# A nanobody against the helices and loop of an ArsR regulator

How does a binder grip a patch where greasy side chains sit among charged ones? This site on an ArsR family transcriptional regulator from an Armatimonadota bacterium poses that problem. Leucine, phenylalanine and proline offer nonpolar surface, while nearby lysine, arginine and glutamate need water or a polar partner.

The target sequence is: MDDASLLKIAKAIADPTRYALLKAIAQREEISCGQLAELFPIAQATVSHHLSQLVDAGLVQMRKHRQHHYFRLRRETVEQFGQNLMESLGGNKEPVTTP

The starting nanobody is: EVQLLESGGGLVQPGGSLRLSCAASGRTFDIAGIGWFRQAPGKGREFVATIYWYVDQAYYGDSVKGRFTISRDNSKNTAYLQMNSLRAEDTAVYYCAALLSKVDDLSNPENYNYWGQGTQVTVSS

In silico complex, binder last:
């Protein structure tokens, strides 16, 4: 993951509402836009906008089934973000490999 | 699917304070918000306060603004009602209630999907 991708993910989670949406998605396997919009006191169009930014950052995967859009966390992206942030800042990796 | 358990009620003198707790269990990630209502003898349920679960936004009934504070701790699936400057008129059974979706009228008890059994608060000298 390059620095541009790292910064894109960081910008995507910096908004308090967008991060709360990401956490709500993470608490279950999959959730529709309509279901997610019912949990938040904001307009569904605003929820959709935030979701598109999470998808664009690679944090959330969208799939379309019939007339509904479903969202799930891309766990691999979150794991890679955490690891690459540590590396980008010259992080001290544990040198020990266990058998 | 959601169960709610109130605690912290009791007898208190006028001007005193109490803190109520509402512990949620079951499918707690379905909760959009937690609210409190109260019912005095011979009266209907009166809206006290509601807080949304995923966004830190709280709303209060006019009779309790400035005296009561609602808060939440999502890690414990619990909402709290801090009641200060208590008056005799605050005497009631206090119920917590859960919303499963946002609503336009937080003061309407018909919009709340799950209810606790209630805890008595008595303000008496």
């Amino acid at each position: 993951m390059d620095d541009a991708s790292l910064l894109k993910i960081a910008k995507a989670i910096a908004d308090p509402t967008r991060y709360a949406l990401l956490k709500a998605i993470a608490q279950r396997e999959e959730i529709s836009c309509g279901q997610l919009a019912e949990l938040f006191p904001i307009a569904q169009a605003t929820v959709s906008h935030h979701l598109s930014q999470l998808v664009d950052a690679g944090l959330v995967q969208m799939r379309k089934h019939r007339q509904h859009h479903y969202f799930r966390l891309r766990r691999e992206t979150v794991e890679q973000f955490g690891q690459n942030l540590m590396e980008s800042l010259g992080g001290n990796k544990e040198p020990v490999t266990t058998p | 699917e959601v169960q709610l358990l109130e605690s912290g009620g009791g007898l208190v003198q006028p001007g005193g304070s109490l803190r109520l707790s509402c512990a949620a269990s079951g499918r707690t990630f379905d909760i959009a918000g937690i609210g409190w209502f109260r019912q005095a003898p011979g009266k209907g349920r009166e809206f006290v306060a509601t807080i949304y679960w995923y966004v830190d936004q709280a709303y209060y009934g006019d009779s309790v603004k400035g005296r009561f504070t609602i808060s939440r701790d999502n890690s414990k699936n619990t909402a709290y009602l801090q009641m200060n400057s208590l008056r005799a008129e605050d005497t009631a059974v206090y119920y917590c209630a859960a919303l499963l979706s946002k609503v336009d009228d937080l003061s309407n008890p018909e919009n709340y999907n799950y209810w606790g059994q209630g805890t008595q608060v008595t303000v008496s000298s």

Residues are numbered sequentially along each chain, without an antibody numbering scheme. All structures and binding effects here are computed, and none has been tested by experiment.

At the outset, the nanobody's CDR1 loop sets Phe29 against the target's Gln27 and Arg28, and Ala32 against Leu39. In CDR2, Tyr52, Tyr54 and Val55 cover the target's Ala24 and its Leu39 to Pro41 stretch. CDR3 meets the target around Glu38 through Ser101 and Lys102.

Every mutation is in the nanobody. Each mutant is compared with the parent sequence, the best design up to that point, and is carried forward only where stated.

## The surface around target Leu39 and Pro41

What happens with A32Q + Y52N? The mutant is predicted to bind far more weakly. Ala32 and Tyr52 normally touch the target's Leu39 and Pro41, but with amides in their place the model finds no dependable binding arrangement. Polar groups may suit this nonpolar surface poorly, though either mutation could be responsible.

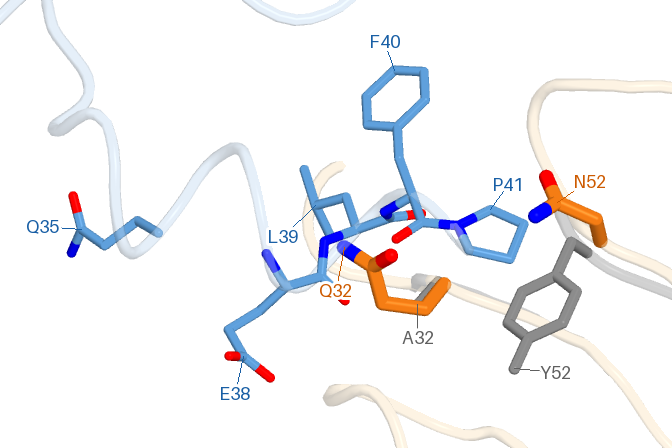
A32Q + Y52N is overlaid on the parent's pose near target Leu39 and Pro41, with old side chains gray, new ones orange and target residues blue. These views use one predicted model apiece and draw its polar contacts as dashes; the text goes by what most predictions agree on, which may be fewer bonds.

What does V55M do in CDR2? Predicted affinity increases, and this mutant becomes the parent sequence. Methionine touches the same target residues as valine, Phe40 and Pro41, while the binder's Lys102 loses contact with Pro41. The longer, flexible side chain may fit that surface more closely.

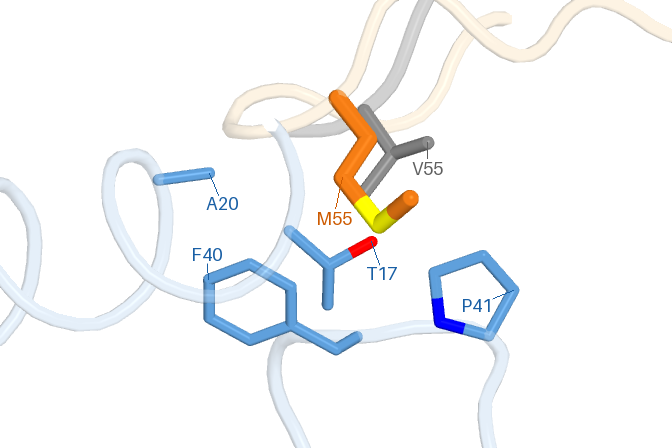
V55M is shown with target Thr17, Ala20, Phe40 and Pro41.

How does CDR1 take I31V + A32Y? The modelled interface deteriorates. Position 31 only grazes the target's Leu39 either way, whereas Tyr32 reaches beyond Leu39 to Phe40 and Pro41. The binder's Lys102 gains a hydrogen bond to the target's Phe40 backbone but loses its backbone bond with Glu38, and Ser101 also leaves Glu38. The added bulk may displace CDR3.

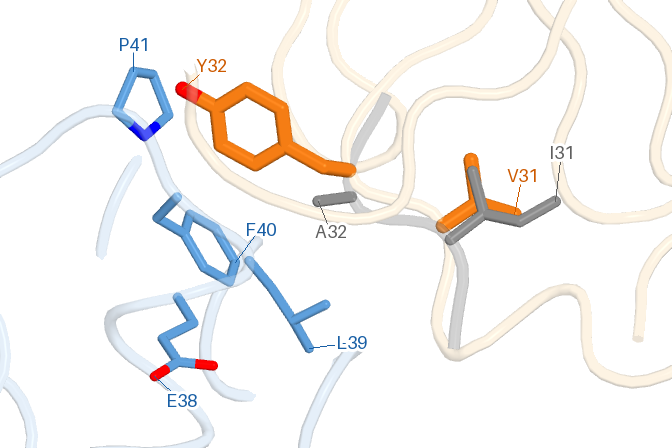
I31V + A32Y is shown beside target Glu38, Leu39, Phe40 and Pro41.

## CDR2 and CDR3 along target Glu38 to Ile42

What comes of M55I + S101V + S107R + N108T? This combination is predicted to bind worse. Ile55 keeps the target's Phe40 but lets go of Pro41, and Val101 touches Glu38 as serine does. Positions 107 and 108 have no persistent target contact before or after. The lost proline contact is a plausible cause, though it is not isolated.

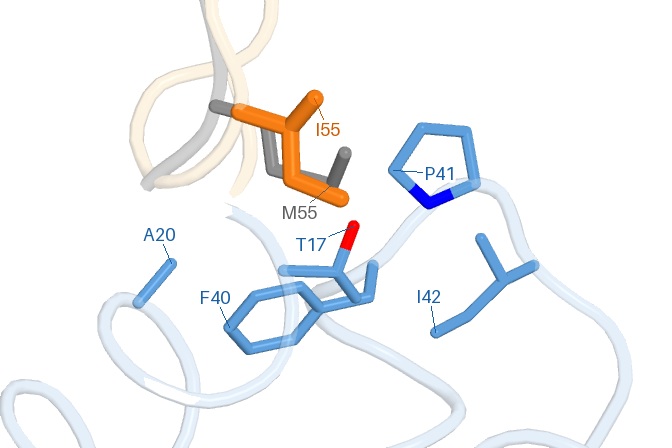
M55I is shown near target Phe40, Pro41 and Ile42.

How does D30G + Y59L + S101L + K102E fare? Predicted affinity decreases sharply, and the bound arrangement becomes uncertain. In the parent, Asp30 and Tyr59 only brush the target and Ser101 touches its Glu38, while Lys102 hydrogen-bonds to the backbone at Glu38 and Ile42. Glutamate at 102 could be repelled by Glu38, but the other mutations may contribute.

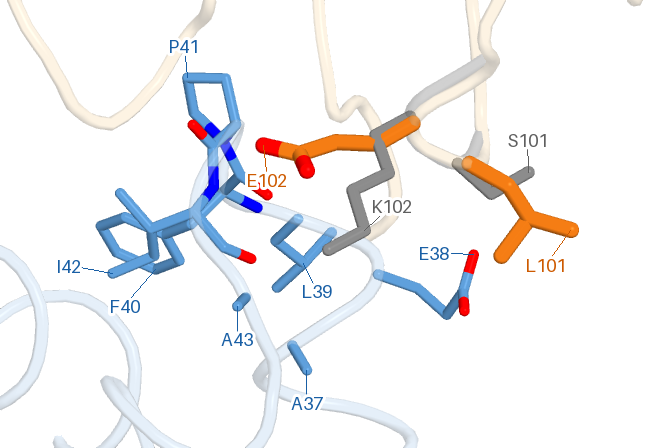
S101L + K102E is overlaid on the parent's pose along target Ala37 to Ala43.

What about A32L + Y52F + Y54F + K102V? The mutant is predicted to bind much worse, with no reliable placement on the target. Position 32 grows beside the target's Leu39, both CDR2 tyrosines lose their hydroxyls, and position 102 loses its amino group. The blame cannot be divided, but added hydrophobicity is evidently no guarantee of a better fit.

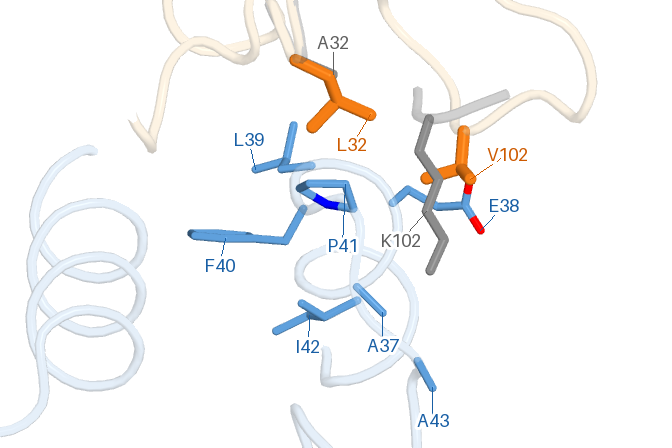
A32L + K102V is overlaid on the parent's pose along target Ala37 to Ala43.

## The patch near target Ala24 and the Glu38 edge

What is the effect of Y54K alone? The modelled interface deteriorates severely. The parent's Tyr54 lies against the target's Ala24, Leu39 and Phe40, and with lysine there the model cannot settle on a complex. A thin chain with a charged tip is probably a poor substitute for a flat ring on this nonpolar patch.

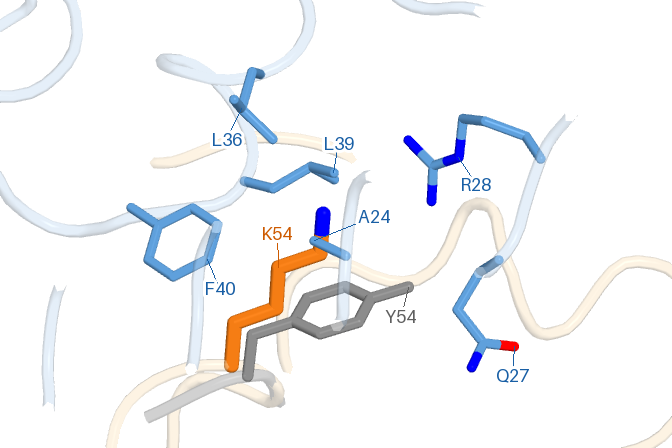
Y54K is overlaid on the parent's pose near target Ala24, Leu39 and Phe40.

Does S101T make a difference in CDR3? Predicted affinity stays about the same. Threonine touches the target's Glu38 just as serine does, so its extra methyl group seems to be tolerated without adding anything useful.

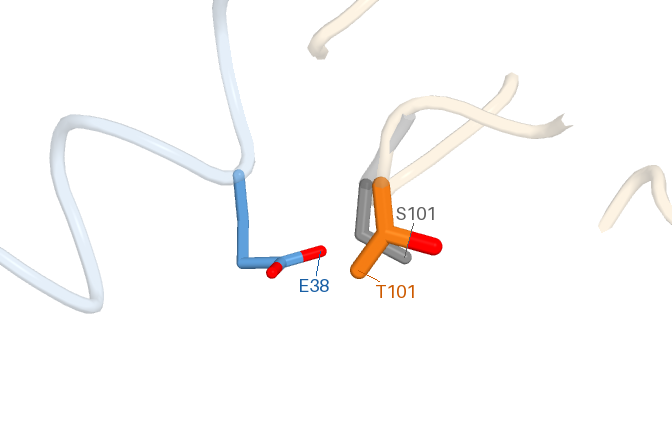
S101T is shown beside target Glu38.

What follows from D30E + Y54W? The pair is predicted to bind more tightly and becomes the parent sequence. Trp54 keeps tyrosine's contacts with the target's Ala24, Leu39 and Phe40 and extends to Gln27. Glu30 only skims Arg28 and Leu39. The broader indole ring is the likelier source of the gain, although the two mutations are not separated.

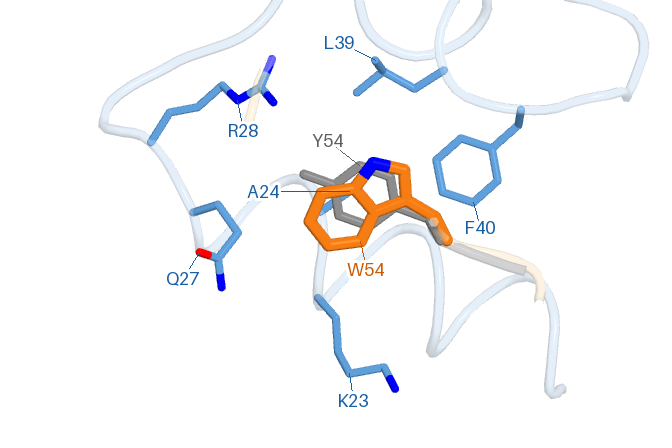
Y54W is shown among target Lys23, Ala24, Gln27, Arg28, Leu39 and Phe40.

## Binder positions 52 and 54

How does the design respond to Y52W + D56G + L100V + E110G? The modelled interface improves greatly, and all four mutations enter the parent sequence. Trp52 rests on the target's Pro41, as tyrosine does. Position 100 remains marginal, and positions 56 and 110 make no lasting contact. In the binder's framework, Asn74 gains a hydrogen bond to the target's Lys23, while Arg72 comes near that same positive charge. The binder may sit a little differently, but no single mutation can be credited from this mutant.

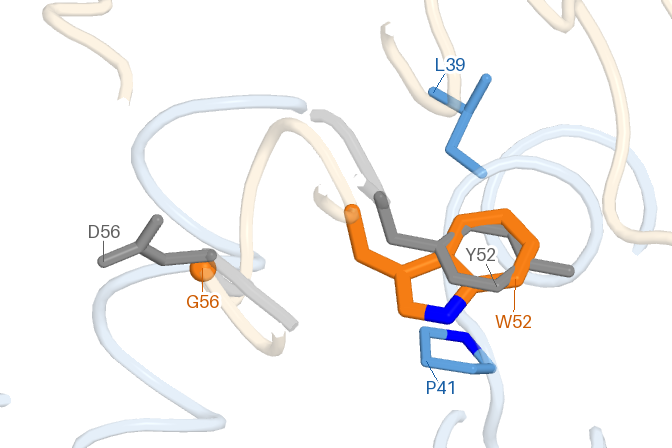
Y52W + D56G is shown with target Leu39 and Pro41.

What if W52Y restores the tyrosine? Predicted affinity decreases, so tryptophan itself matters in this background. Tyr52 still meets the target's Pro41, and the binder's Gln57 joins it, but Met55 loses Pro41 and Asn74 loses its bond to Lys23. Proline stacks well on aromatic rings, and the larger ring may also help position the rest of the binder.

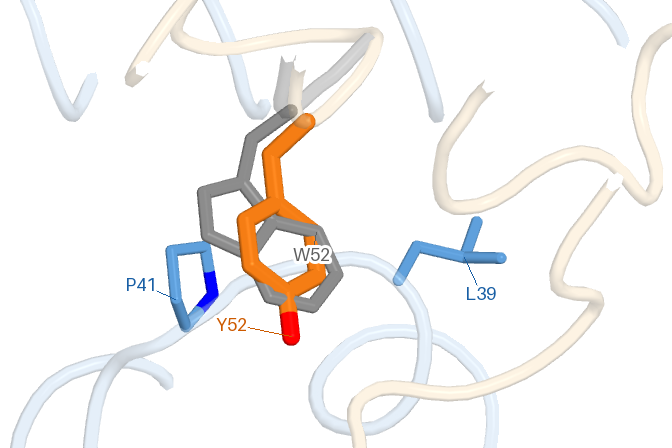
W52Y is shown beside target Leu39 and Pro41.

What happens with W54I? The mutant is predicted to bind far more weakly and has no well-defined bound position. The parent's Trp54 now spans the target's Lys23, Ala24, Gln27, Leu39 and Phe40. Isoleucine is nonpolar too, so the result suggests that this patch calls for the breadth and flatness of a ring.

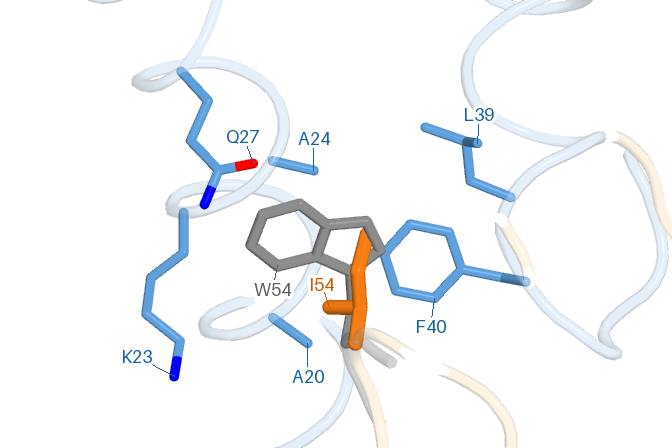
W54I is shown with target Ala20, Lys23, Ala24, Gln27, Leu39 and Phe40.

How does W54F + S101K compare? It is predicted to bind worse. Phe54 touches the same target residues as tryptophan, and Lys101 stays against Glu38, so the contacts do not explain the decline. The smaller ring may cover less surface, or the lysine may be unfavorable despite its opposite charge.

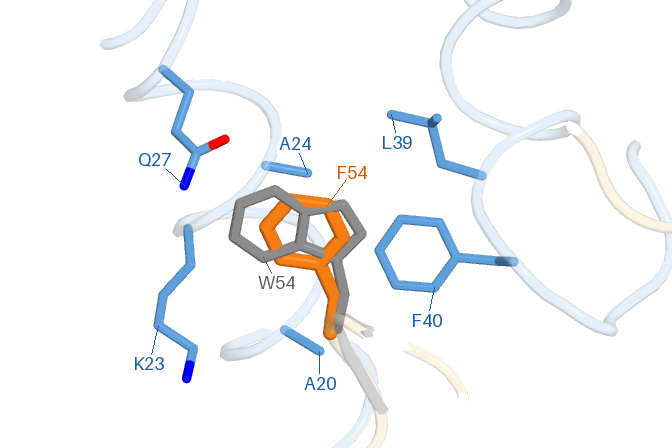
W54F is shown with target Ala20, Lys23, Ala24, Gln27, Leu39 and Phe40.

## The CDR loops from target Gln27 to Pro41

What does F29S + E30I + W52L + W54K do? Predicted affinity decreases steeply, leaving no credible bound arrangement. Besides altering peripheral Glu30, the mutant removes the rings that meet the target's Arg28, Pro41 and Ala24 patch. Lysine at 54 may be enough to explain this, given its earlier effect alone.

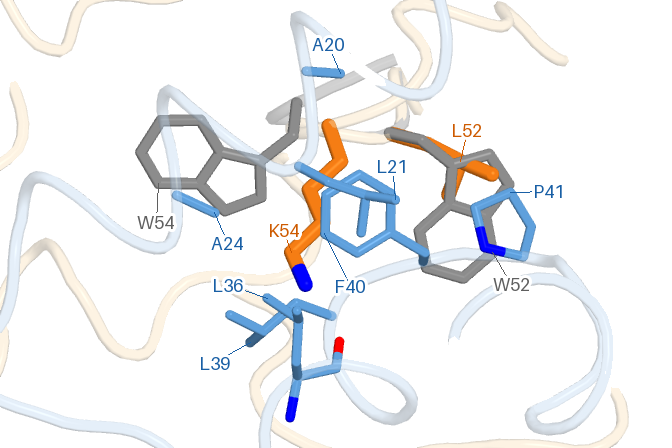
W52L + W54K is overlaid on the parent's pose near target Ala24, Leu39, Phe40 and Pro41.

What is the result of F29Y + M55V? The mutant is predicted to bind about as well as the parent. Tyr29 keeps the target's Arg28 but loses Gln27, Val55 retains Phe40 and Pro41, and the binder's Lys102 gains a contact with Glu38. Methionine's earlier advantage may have faded beside the tryptophans, or the two mutations may offset each other.

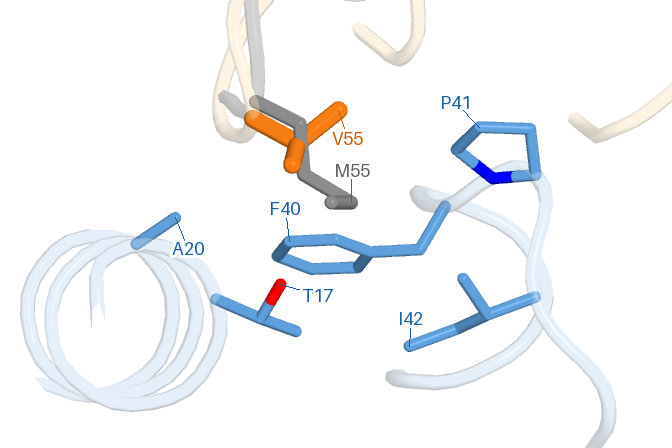
M55V is shown near target Phe40, Pro41 and Ile42.

Does V100A matter in CDR3? The modelled interface is essentially unchanged. Valine lightly brushes the target's Glu38 and Leu39, and alanine brushes only Leu39. This side chain appears to contribute little.

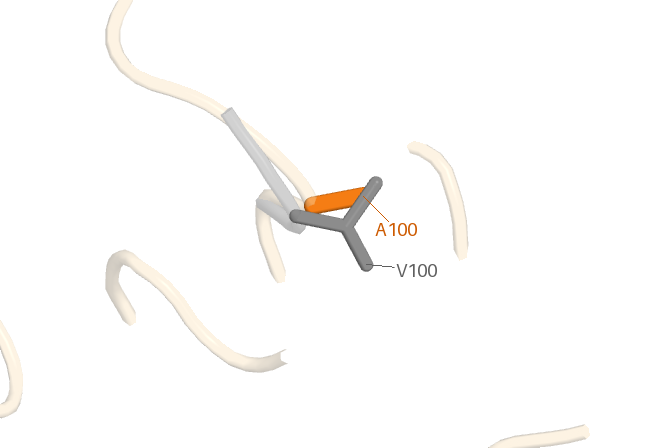
V100A is shown with no target residue close enough to be drawn.

What comes of E30Q + W52I? The mutant is predicted to bind much more weakly, and its placement is unreliable. Glu30 has only glancing contact with the target's Arg28 and Leu39, whereas Trp52 lies on Pro41. Losing that ring is the more likely cause, though neutralizing Glu30 may contribute.

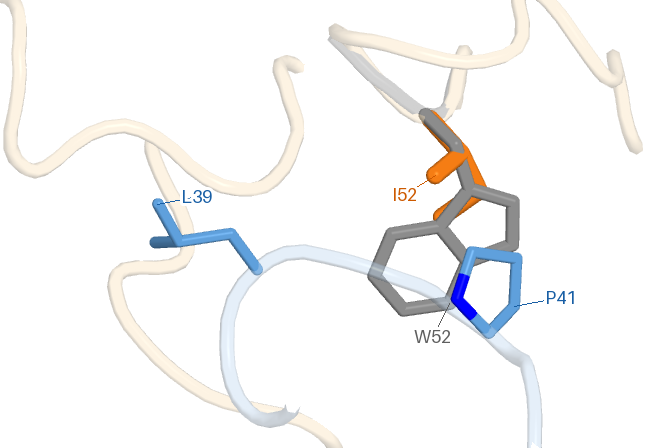
W52I is overlaid on the parent's pose beside target Leu39 and Pro41.

## The whole interface

The best design carries D30E + Y52W + Y54W + V55M + D56G + L100V + E110G. It is predicted to bind far better than the starting nanobody, and its interface is modelled with confidence.

Its sequence is: EVQLLESGGGLVQPGGSLRLSCAASGRTFEIAGIGWFRQAPGKGREFVATIWWWMGQAYYGDSVKGRFTISRDNSKNTAYLQMNSLRAEDTAVYYCAALVSKVDDLSNPGNYNYWGQGTQVTVSS

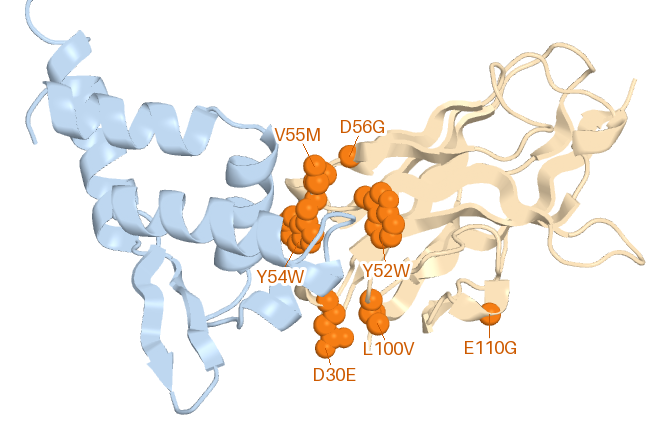
The final complex is shown with the target pale blue, the binder pale orange and side chains that differ from the start as orange spheres.

The predictions favor broad aromatic side chains in CDR2: tryptophan at binder position 54 over the target's Ala24, Leu39 and Phe40, and tryptophan at 52 on Pro41. Position 55 suits a nonpolar residue that reaches both Phe40 and Pro41, such as methionine or, in the later background, valine.

Around this core, the favored designs keep a ring at binder position 29 against the target's Arg28, a small residue at 32, serine or threonine at 101, and Lys102 bonded to the target backbone. Framework Asn74 adds a hydrogen bond to the target's Lys23. Support for these is less direct, since most are never changed alone.

The clearest things to avoid, by these predictions, are lysine or isoleucine at binder position 54. Mutants that remove the ring at 52, enlarge 32 or replace Lys102 also fare poorly in the models, though always alongside other mutations.